# Designing an antibody against a CdiA domain protein

The target was a tRNA nuclease CdiA C-terminal domain-containing protein from Capnocytophaga, possibly just one domain of it.

Target sequence: MEENTTDHKISSLKERYHGITFSVLYESPNGGLVERFNQGVQGKKEKYKNIEALKILADSGRQYRLLPLIQDGEKNPDAFNLHTEKYVDIKVGESNNGKNIIQGALKEANRQGVAEVIIHFTQELTSNREVYDALKATFKLKRAEKIQEITIITHRNRIIAFKTDRLK

The binder was an antibody Fv, starting from: VH: QVQLVQSGAEVKKPGASVKVSCKASGYTDDDYVIHWVRQAPGQGLEWIGEFYVFFGKTNYNEKFKSKATMTVDTSTNTAYMELSSLRSEDTAVYYCASSDALSADGGFAYWGQGTLVTVSS VL: DIQMTQSPSSLSASVGDRVTITCSASSSVGYSYWYQQKPGKAPKLLIYDTSKLQSGVPSRFSGSGSGTDYTFTISSLQPEDIATYYCQQPRYVPITFGQGTKVEIK

Folding the sequences together gives this model.
């Protein structure tokens, strides 16, 4: 039996982003990596904030590829995880309202149909309990069923990554 | 008010295992982190690892990764640390401590009373 | 691993003296915590986020610093301050403590 899962996923990525090359934007000493497209533009999201979040994760050994907008009528995820081979949405929260940040991030990521979400809290939150409550409510109400993994970066750059199955 | 109450002192022979418990009371939810810290006689504090209760996530000090196993029973709010293949240099007081998982600082605001584990032949 | 080196390792001072303990990190940690431990007792958090006092901690305790260099001060030493003091970097795994500073009264 021929195993072709990795080649198939690579082929699918190559088809949508045909003609787009990628360069290393950041490489960490422990093998983490951030790549960026050489052609095209990102959407309206702040590119520096997404890059900073990915650099923090790359310092932990993770590898990501920032993706350009493709004007083909389909959704445009922010990044691709090179280890898991899954699309990623990134939310950089600049307010201290953790509930709103969680709800907005998970709603958008679920609409995008991505399996992974990165949420970066850039400020100390007014209530950590509201974050836990929003996570529980979102999954109890089945509002983010496509999301398989959430990575939180705290405002002091602590990294907490977990599978969503314990919330379902 | 939060309290951490640990199991009593243990005397073990080399090669044995021990399981220390830490019962957390006063938490209304699972939004805390349990840390384990050891202090050998006359020595400083050494962090063993942490368990993020809400997320089910563990981080170990690599030095202790083959020695210690941390678990939490959320139905009883009791954290456990099992130490395997005990040696005389594992003789220490073992503390549990707790912090908020998403607080920027993770300060160890609450501590158990400590559990003396003595390993002698 | 980030090493936290305290100085001095021990000191002896009179009641009312100003006591200063330093903590140096082997690489930048951004913030530090301070704990007090009395003999036979668990450590007690005094200072978090470099300079913020934990609830119920007397105002004679203070902290400061940034990057790699952190300072803990007792502005007027009291008899009940006899203890060993530890700094901590809580940011990077493994979380590490300084080796401790034993404070005694003359």
């Amino acid at each position: 039996m021929e195993e072709n899962t990795t080649d198939h996923k690579i082929s699918s990525l190559k088809e949508r982003y045909h003609g787009i090359t990628f360069s290393v934007l950041y490489e960490s000493p422990n093998g983490g990596l951030v790549e960026r497209f050489n052609q095209g533009v990102q959407g309206k999201k702040e590119k520096y904030k997404n890059i900073e979040a990915l650099k923090i994760l790359a310092d932990s050994g993770r590898q990501y590829r920032l993706l350009p907008l493709i004007q083909d009528g389909e959704k445009n995820p922010d990044a691709f995880n090179l280890h898991t081979e899954k699309y990623v949405d990134i939310k950089v929260g600049e307010s201290n309202n953790g509930k709103n940040i969680i709800q907005g991030a998970l709603k958008e990521a679920n609409r995008q149909g991505v399996a992974e979400v990165i949420i970066h809290f850039t400020q100390e939150l007014t209530s950590n309990r509201e974050v836990y409550d929003a996570l529980k409510a979102t999954f109890k109400l089945k509002r983010a069923e496509k999301i398989q993994e959430i990575t939180i970066i705290t405002h002091r750059n602590r990294i907490i990554a977990f599978k969503t199955d314990r919330l379902k | 008010q939060v309290q951490l109450v640990q199991s009593g002192a243990e005397v073990k022979k080399p090669g044995a295992s021990v399981k220390v418990s830490c019962k957390a009371s006063g938490y209304t939810d699972d939004d805390y982190v349990i840390h384990w810290v050891r202090q050998a006689p006359g020595q400083g504090l050494e962090w063993i690892g942490e368990f993020y209760v809400f997320f089910g996530k563990t981080n170990y000090n690599e030095k202790f990764k083959s020695k210690a196993t941390m678990t939490v029973d959320t139905s009883t709010n009791t954290a456990y640390m099992e130490l395997s293949s005990l040696r005389s240099e594992d003789t220490a007081v073992y503390y549990c401590a707790s912090s908020d998982a998403l607080s920027a600082d993770g300060g160890f605001a609450y501590w158990g009373q400590g559990t003396l584990v003595t390993v002698s032949s | 691993d980030i090493q936290m080196t305290q100085s001095p390792s021990s000191l002896s001072a009179s009641v009312g003296d100003r006591v200063t303990i330093t903590c140096s990190a082997s690489s930048s940690v951004g913030y530090s915590y301070w704990y007090q431990q009395k003999p036979g007792k668990a450590p007690k958090l005094l200072i978090y986020d470099t300079s913020k006092l934990q609830s119920g901690v007397p105002s004679r305790f203070s902290g400061s610093g940034s990057g790699t260099d952190y300072t803990f001060t007792i502005s007027s030493l009291q008899p009940e301050d006899i203890a060993t003091y530890y700094c901590q970097q809580p940011r990077y795994v493994p979380i590490t403590f300084g080796q401790g500073t034993k404070v005694e009264i003359k």

Residues are numbered sequentially along each chain. H: and L: mark the binder's heavy and light chains, and target residues have no prefix.

The site spanned a helix carrying Y132 and L135, strands carrying I152, I160 and F162, and nearby loops. Alongside these hydrophobic residues lay basic R129, K136, R156, R158 and R166, and acidic D59 and E124. All structures and outcomes here were computed rather than measured, so every effect on binding is a prediction.

Mutant 1. H:D29T with H:D105F was predicted to weaken binding, and the starting design remained the running best. In CDR-H1, H:D29 had formed salt bridges with R129 and K136, whereas neutral threonine only rested against R129. Neither side chain at H:105 held a steady contact. The lost charge pairing probably outweighed a new backbone hydrogen bond from H:A104 to R156.

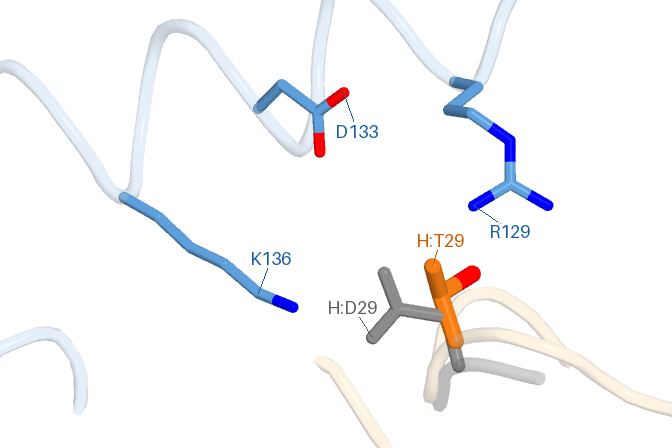
H:D29T near R129, D133 and K136, with the old side chain in gray, the new one in orange and target residues in blue. In every panel, a dashed line is a polar contact in that particular model; some don't hold up in repeat predictions, and the text doesn't count them.

Mutant 2. H:Y52F and L:Y92F together were predicted to strengthen binding, and both were carried forward. Each removed a hydroxyl. In CDR-H2, H:F52 still lay against I160 but gave up a hydrogen bond to R158. In CDR-L3, L:F92 met D59, where tyrosine had made no lasting contact. Its neighbor L:R91 gained a salt bridge to D59 and packing against N157, while L:D49 settled against R156 and H:D100 lost its hydrogen bond to N128. A closer light-chain fit may explain the gain.

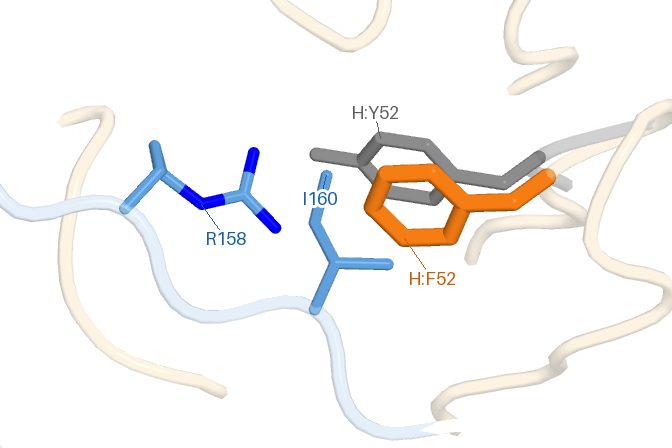
H:Y52F beside target residues R158 and I160.

Mutant 3. Combining L:D49E with L:R91L was predicted to weaken binding greatly. The longer glutamate in CDR-L2 kept the salt bridge to R156 but lost the packing. Leucine at L:91 only grazed R156, N157 and R158, and could replace neither arginine's salt bridge to D59 nor its hydrogen bond to the N157 backbone. Those polar losses seemed the likelier cause.

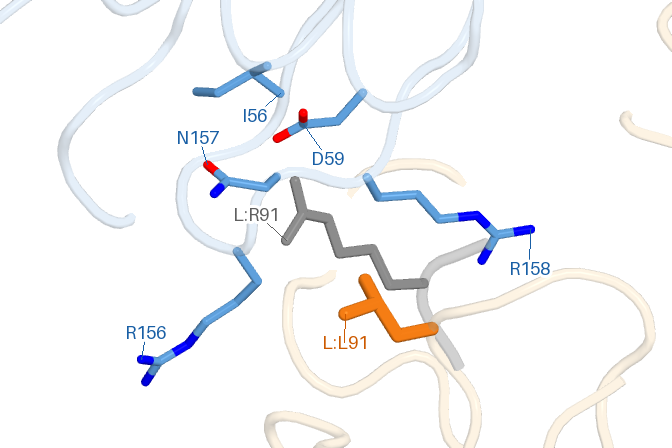
L:R91L with D59, R156, N157 and R158.

Mutant 4. H:F54Y plus H:F55Y sharply weakened predicted binding. These CDR-H2 phenylalanines had covered much of the hydrophobic patch: H:F54 lay against Y132, L135, K136 and L167, and H:F55 against Y132, I152, I160 and F162. As tyrosines, the first lost L135 and the second kept only F162 of its packing partners, while a backbone hydrogen bond to R166 passed from H:54 to H:55. Burying a hydroxyl without a partner is costly, which may be why the patch suited the original pair better.

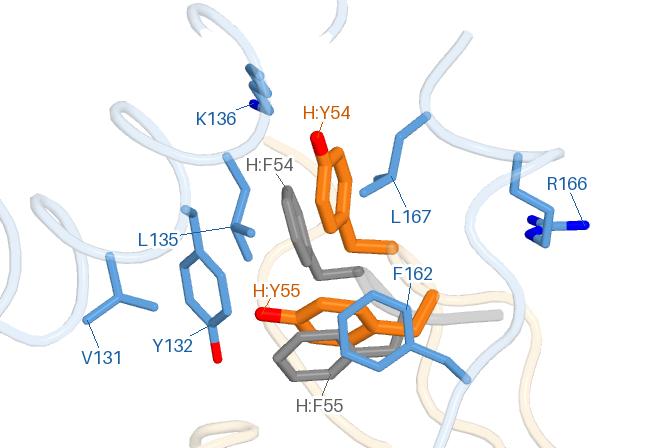
H:F54Y and H:F55Y among Y132, L135, K136, F162, R166 and L167.

Mutant 5. For H:F55L with L:R91Y, the prediction was much weaker binding. The mutations removed an aromatic ring from the hydrophobic patch and the positive charge that had paired with D59. The antibody could not be placed reliably on the target, so the new contacts and each mutation's share of the loss were unknown.

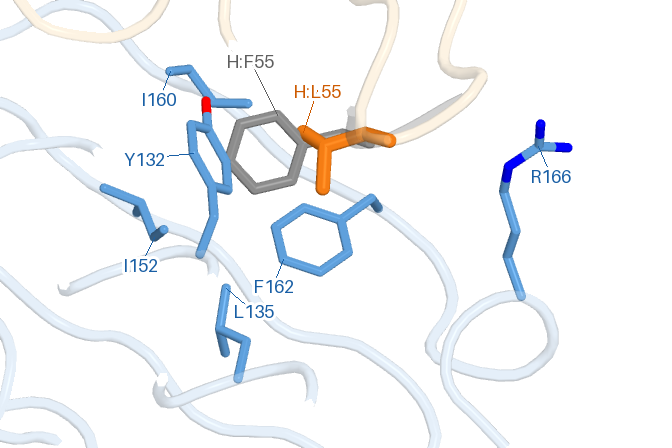
H:F55L with Y132, I152, I160 and F162.

Mutant 6. H:L102K and H:A104P, both in CDR-H3, left predicted binding about the same and were not kept. Leucine had nestled against N128, V131 and Y132; lysine made only a backbone hydrogen bond to N128. Proline leaned on N128, whereas alanine had just brushed H155 and R156. New polar contacts joined H:D31 to R129, H:S103 to R156 and H:D105 to T154, and two like-charge approaches disappeared. These changes may have offset the lost leucine packing.

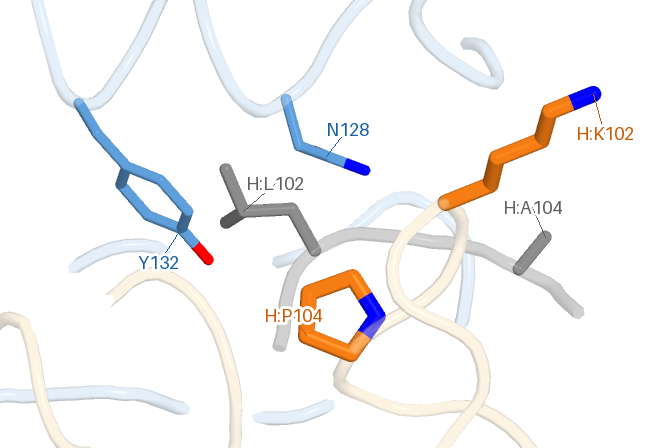
H:L102K and H:A104P near N128 and Y132, with the old binder superimposed on the new pose.

Mutant 7. The pair H:G56D and H:D100L was predicted to strengthen binding, and this mutant became the running best. Glycine at H:56 had scarcely reached R166, while aspartate packed against it, although without a salt bridge. Neither residue at H:100 made a steady target contact, and H:V53 lost its backbone hydrogen bond to R166. The contacts explained little of the gain; an effect of H:L100 on the shape of CDR-H3 was one possibility.

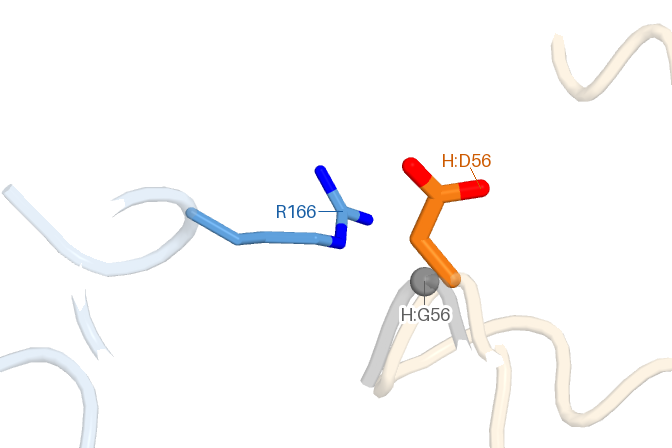
H:G56D beside target residue R166.

Mutant 8. H:S99E with H:L102F was predicted to weaken binding markedly. Glutamate formed a salt bridge to R158, where serine had held no contact. Phenylalanine kept V131 and Y132, left N128, and reached I152 and I160. However, the antibody shifted and H:F55 lost its contact with I152, suggesting that the new interactions came at the expense of the existing fit.

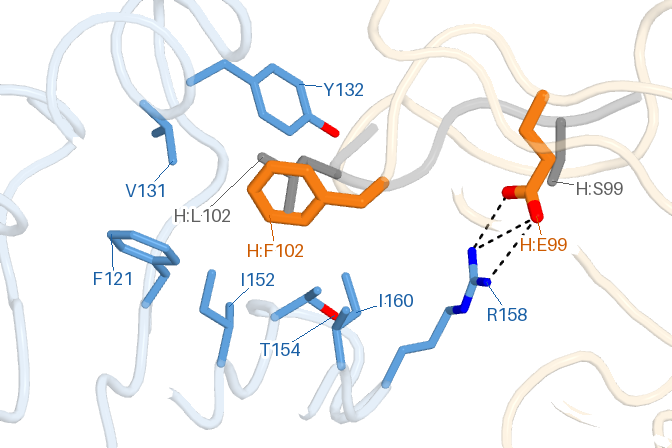
H:S99E and H:L102F with V131, Y132, I152, R158 and I160.

Mutant 9. Pairing H:L102F with H:D105V weakened predicted binding. The ring retained leucine's partners and added F121, I152, T154 and I160, and backbone hydrogen bonds formed from H:F102 to N128 and H:A104 to E124. Valine only skimmed R156, replacing an aspartate with no stable contact. The contacts did not account for the decline.

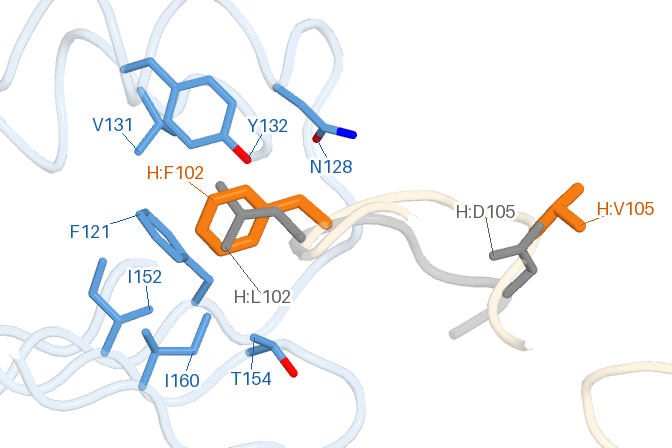
H:L102F and H:D105V with F121, N128, V131, Y132, I152, T154 and I160.

Mutant 10. With H:A101L and H:L102F, predicted binding was essentially unchanged, and the running best stood. Leucine at H:101 turned alanine's glancing contacts with T154 and I160 into packing. Phenylalanine added F121, L125, I152 and T154, along with backbone hydrogen bonds to L125 and N128. The larger contact area brought no net benefit, perhaps because fitting the extra bulk carried a cost.

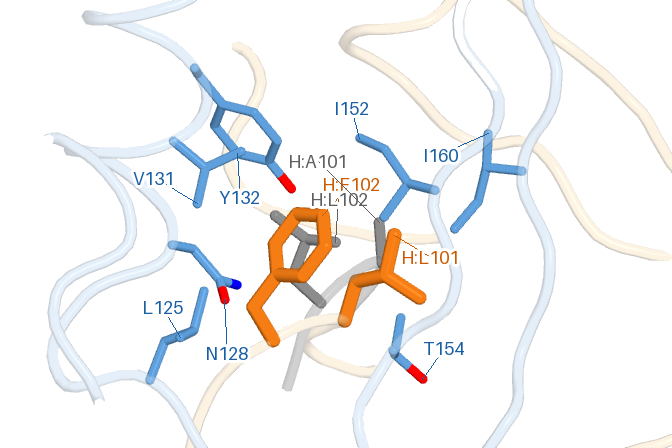
H:A101L and H:L102F among L125, N128, Y132, I152, T154 and I160.

Mutant 11. H:E50Y together with H:F52N was predicted to weaken binding severely. H:E50 had formed a salt bridge with R158, and H:F52 had covered I160. Tyrosine lacks that charge, and small, polar asparagine is a poor match for isoleucine. Either loss could have mattered, but no dependable pose emerged to show the new contacts.

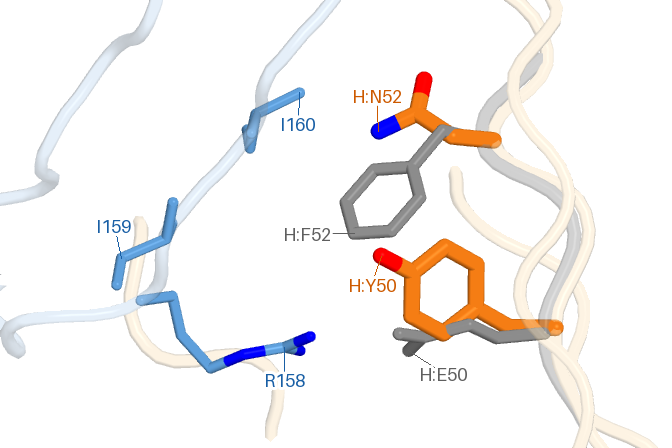
H:E50Y and H:F52N near R158, I159 and I160, with the mutant superimposed on the earlier design's pose.

Mutant 12. H:D29F and H:L102R gave far weaker predicted binding. Phenylalanine at H:29 gave up the salt bridge to R129 and found no steady partner. Arginine at H:102 made only a marginal contact with N128 in place of leucine's packing, and H:D31 came away from Y132. Lysine at H:102 had been tolerated in mutant 6, but there new contacts had apparently compensated.

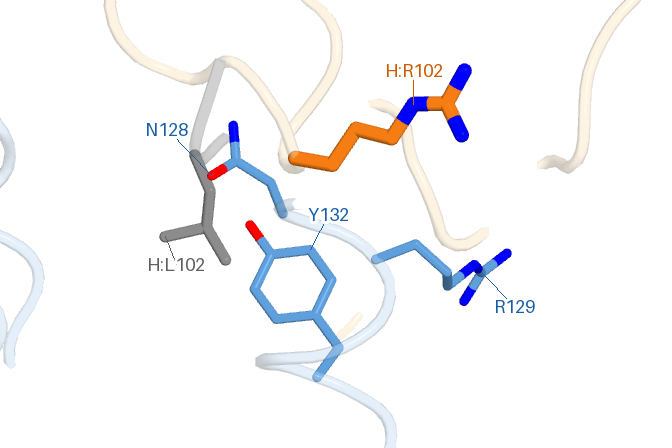
H:L102R near N128, R129 and Y132, with the old binder superimposed on the new pose.

Mutant 13. H:L102V combined with L:D49G was predicted to weaken binding substantially. The shorter valine held on to Y132 but lost N128 and V131. Glycine, having no side chain, lost both the salt bridge and the packing with R156. The pose also moved, plausibly because both chains lost support at once.

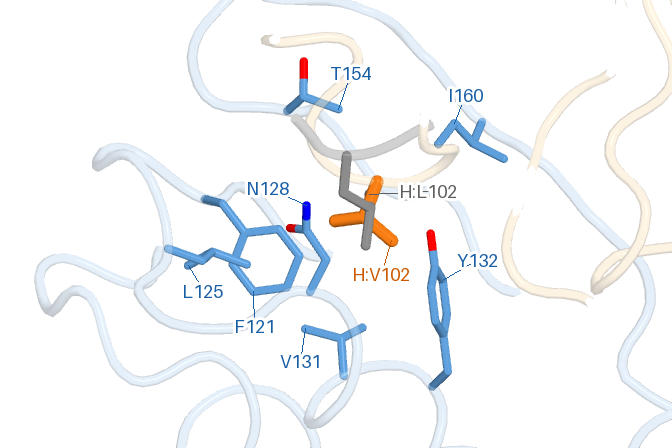
H:L102V with target residues including N128, V131 and Y132.

Mutant 14. H:F52Y and H:D56G, both reversions to starting residues, made little difference to predicted binding and were not adopted. Tyrosine regained its hydrogen bond to R158 while staying against I160, and glycine gave up the packing on R166. Hydrogen bonds also appeared from H:D31 to N128 and from the L:P90 backbone to R158. Because this mutant differed from the start only by L:Y92F and H:D100L, that pair appeared sufficient for most of the earlier gains.

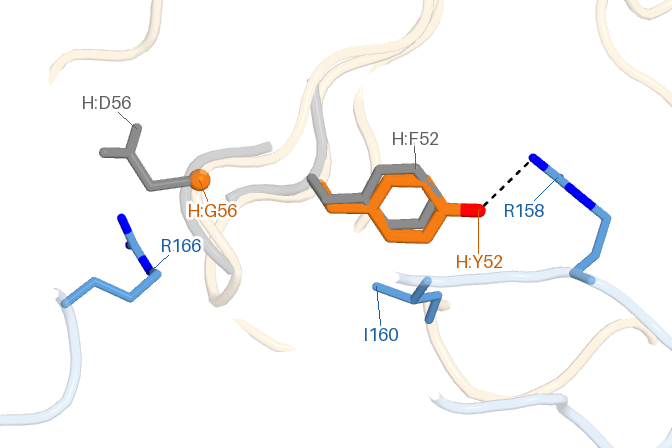
H:F52Y and H:D56G beside R158, I160 and R166.

Mutant 15. Introducing H:E50P and H:L102D greatly weakened predicted binding. Proline removed the charge that had paired with R158 and may have distorted the backbone. Aspartate put a charge where leucine had rested against V131 and Y132. The modeled placement was too uncertain to confirm either explanation.

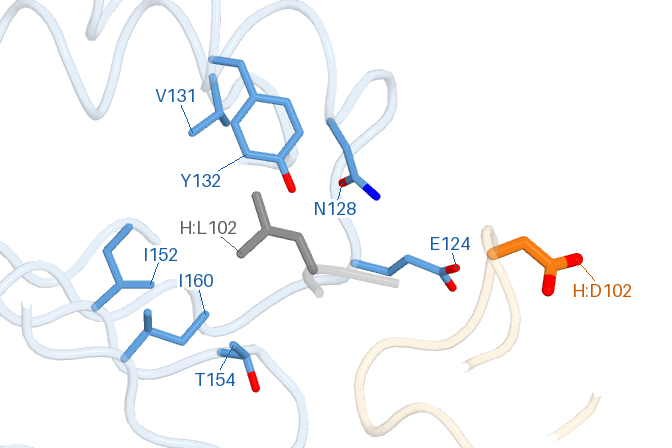
H:L102D near N128, V131 and Y132, with the mutant superimposed on the earlier design's pose.

The overall best was mutant 7, carrying H:Y52F, H:G56D, H:D100L and L:Y92F. It had a confidently modeled interface and was predicted to bind much more strongly than the starting design.

Final sequence: VH: QVQLVQSGAEVKKPGASVKVSCKASGYTDDDYVIHWVRQAPGQGLEWIGEFFVFFDKTNYNEKFKSKATMTVDTSTNTAYMELSSLRSEDTAVYYCASSLALSADGGFAYWGQGTLVTVSS VL: DIQMTQSPSSLSASVGDRVTITCSASSSVGYSYWYQQKPGKAPKLLIYDTSKLQSGVPSRFSGSGSGTDYTFTISSLQPEDIATYYCQQPRFVPITFGQGTKVEIK

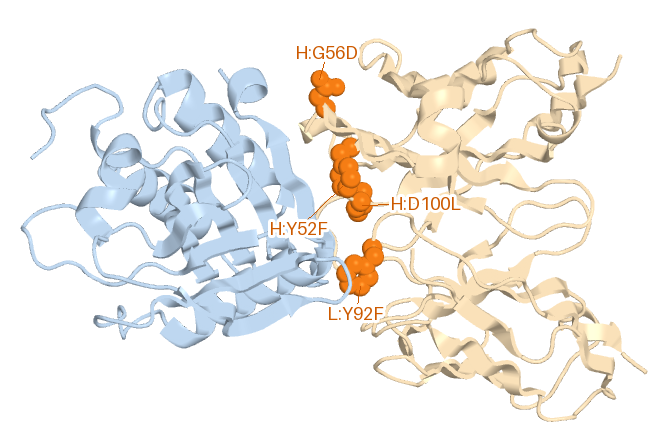
The final complex, with the target in pale blue, the binder in pale orange and side chains that differ from the start as orange spheres.

Overall, the predictions favored a hydrophobic center flanked by complementary charges. Phenylalanines at H:54 and H:55 covered the patch around Y132, L135, I160 and F162, with either phenylalanine or tyrosine at H:52 against I160. Leucine at H:102 served against V131 and Y132, and no mutant replacing it did better. Around this center, acidic H:D29, H:E50 and L:D49 paired with R129, R158 and R156, respectively, while basic L:R91 paired with D59. Phenylalanine at L:92 and leucine at H:100 were favored together, although the latter made no steady target contact.

Since mutations came in pairs, individual roles remained inferences. With that caution, the predictions argued against adding hydroxyls to the central phenylalanine pair, removing the flanking salt bridges, or enlarging CDR-H3 side chains merely to touch more of the target.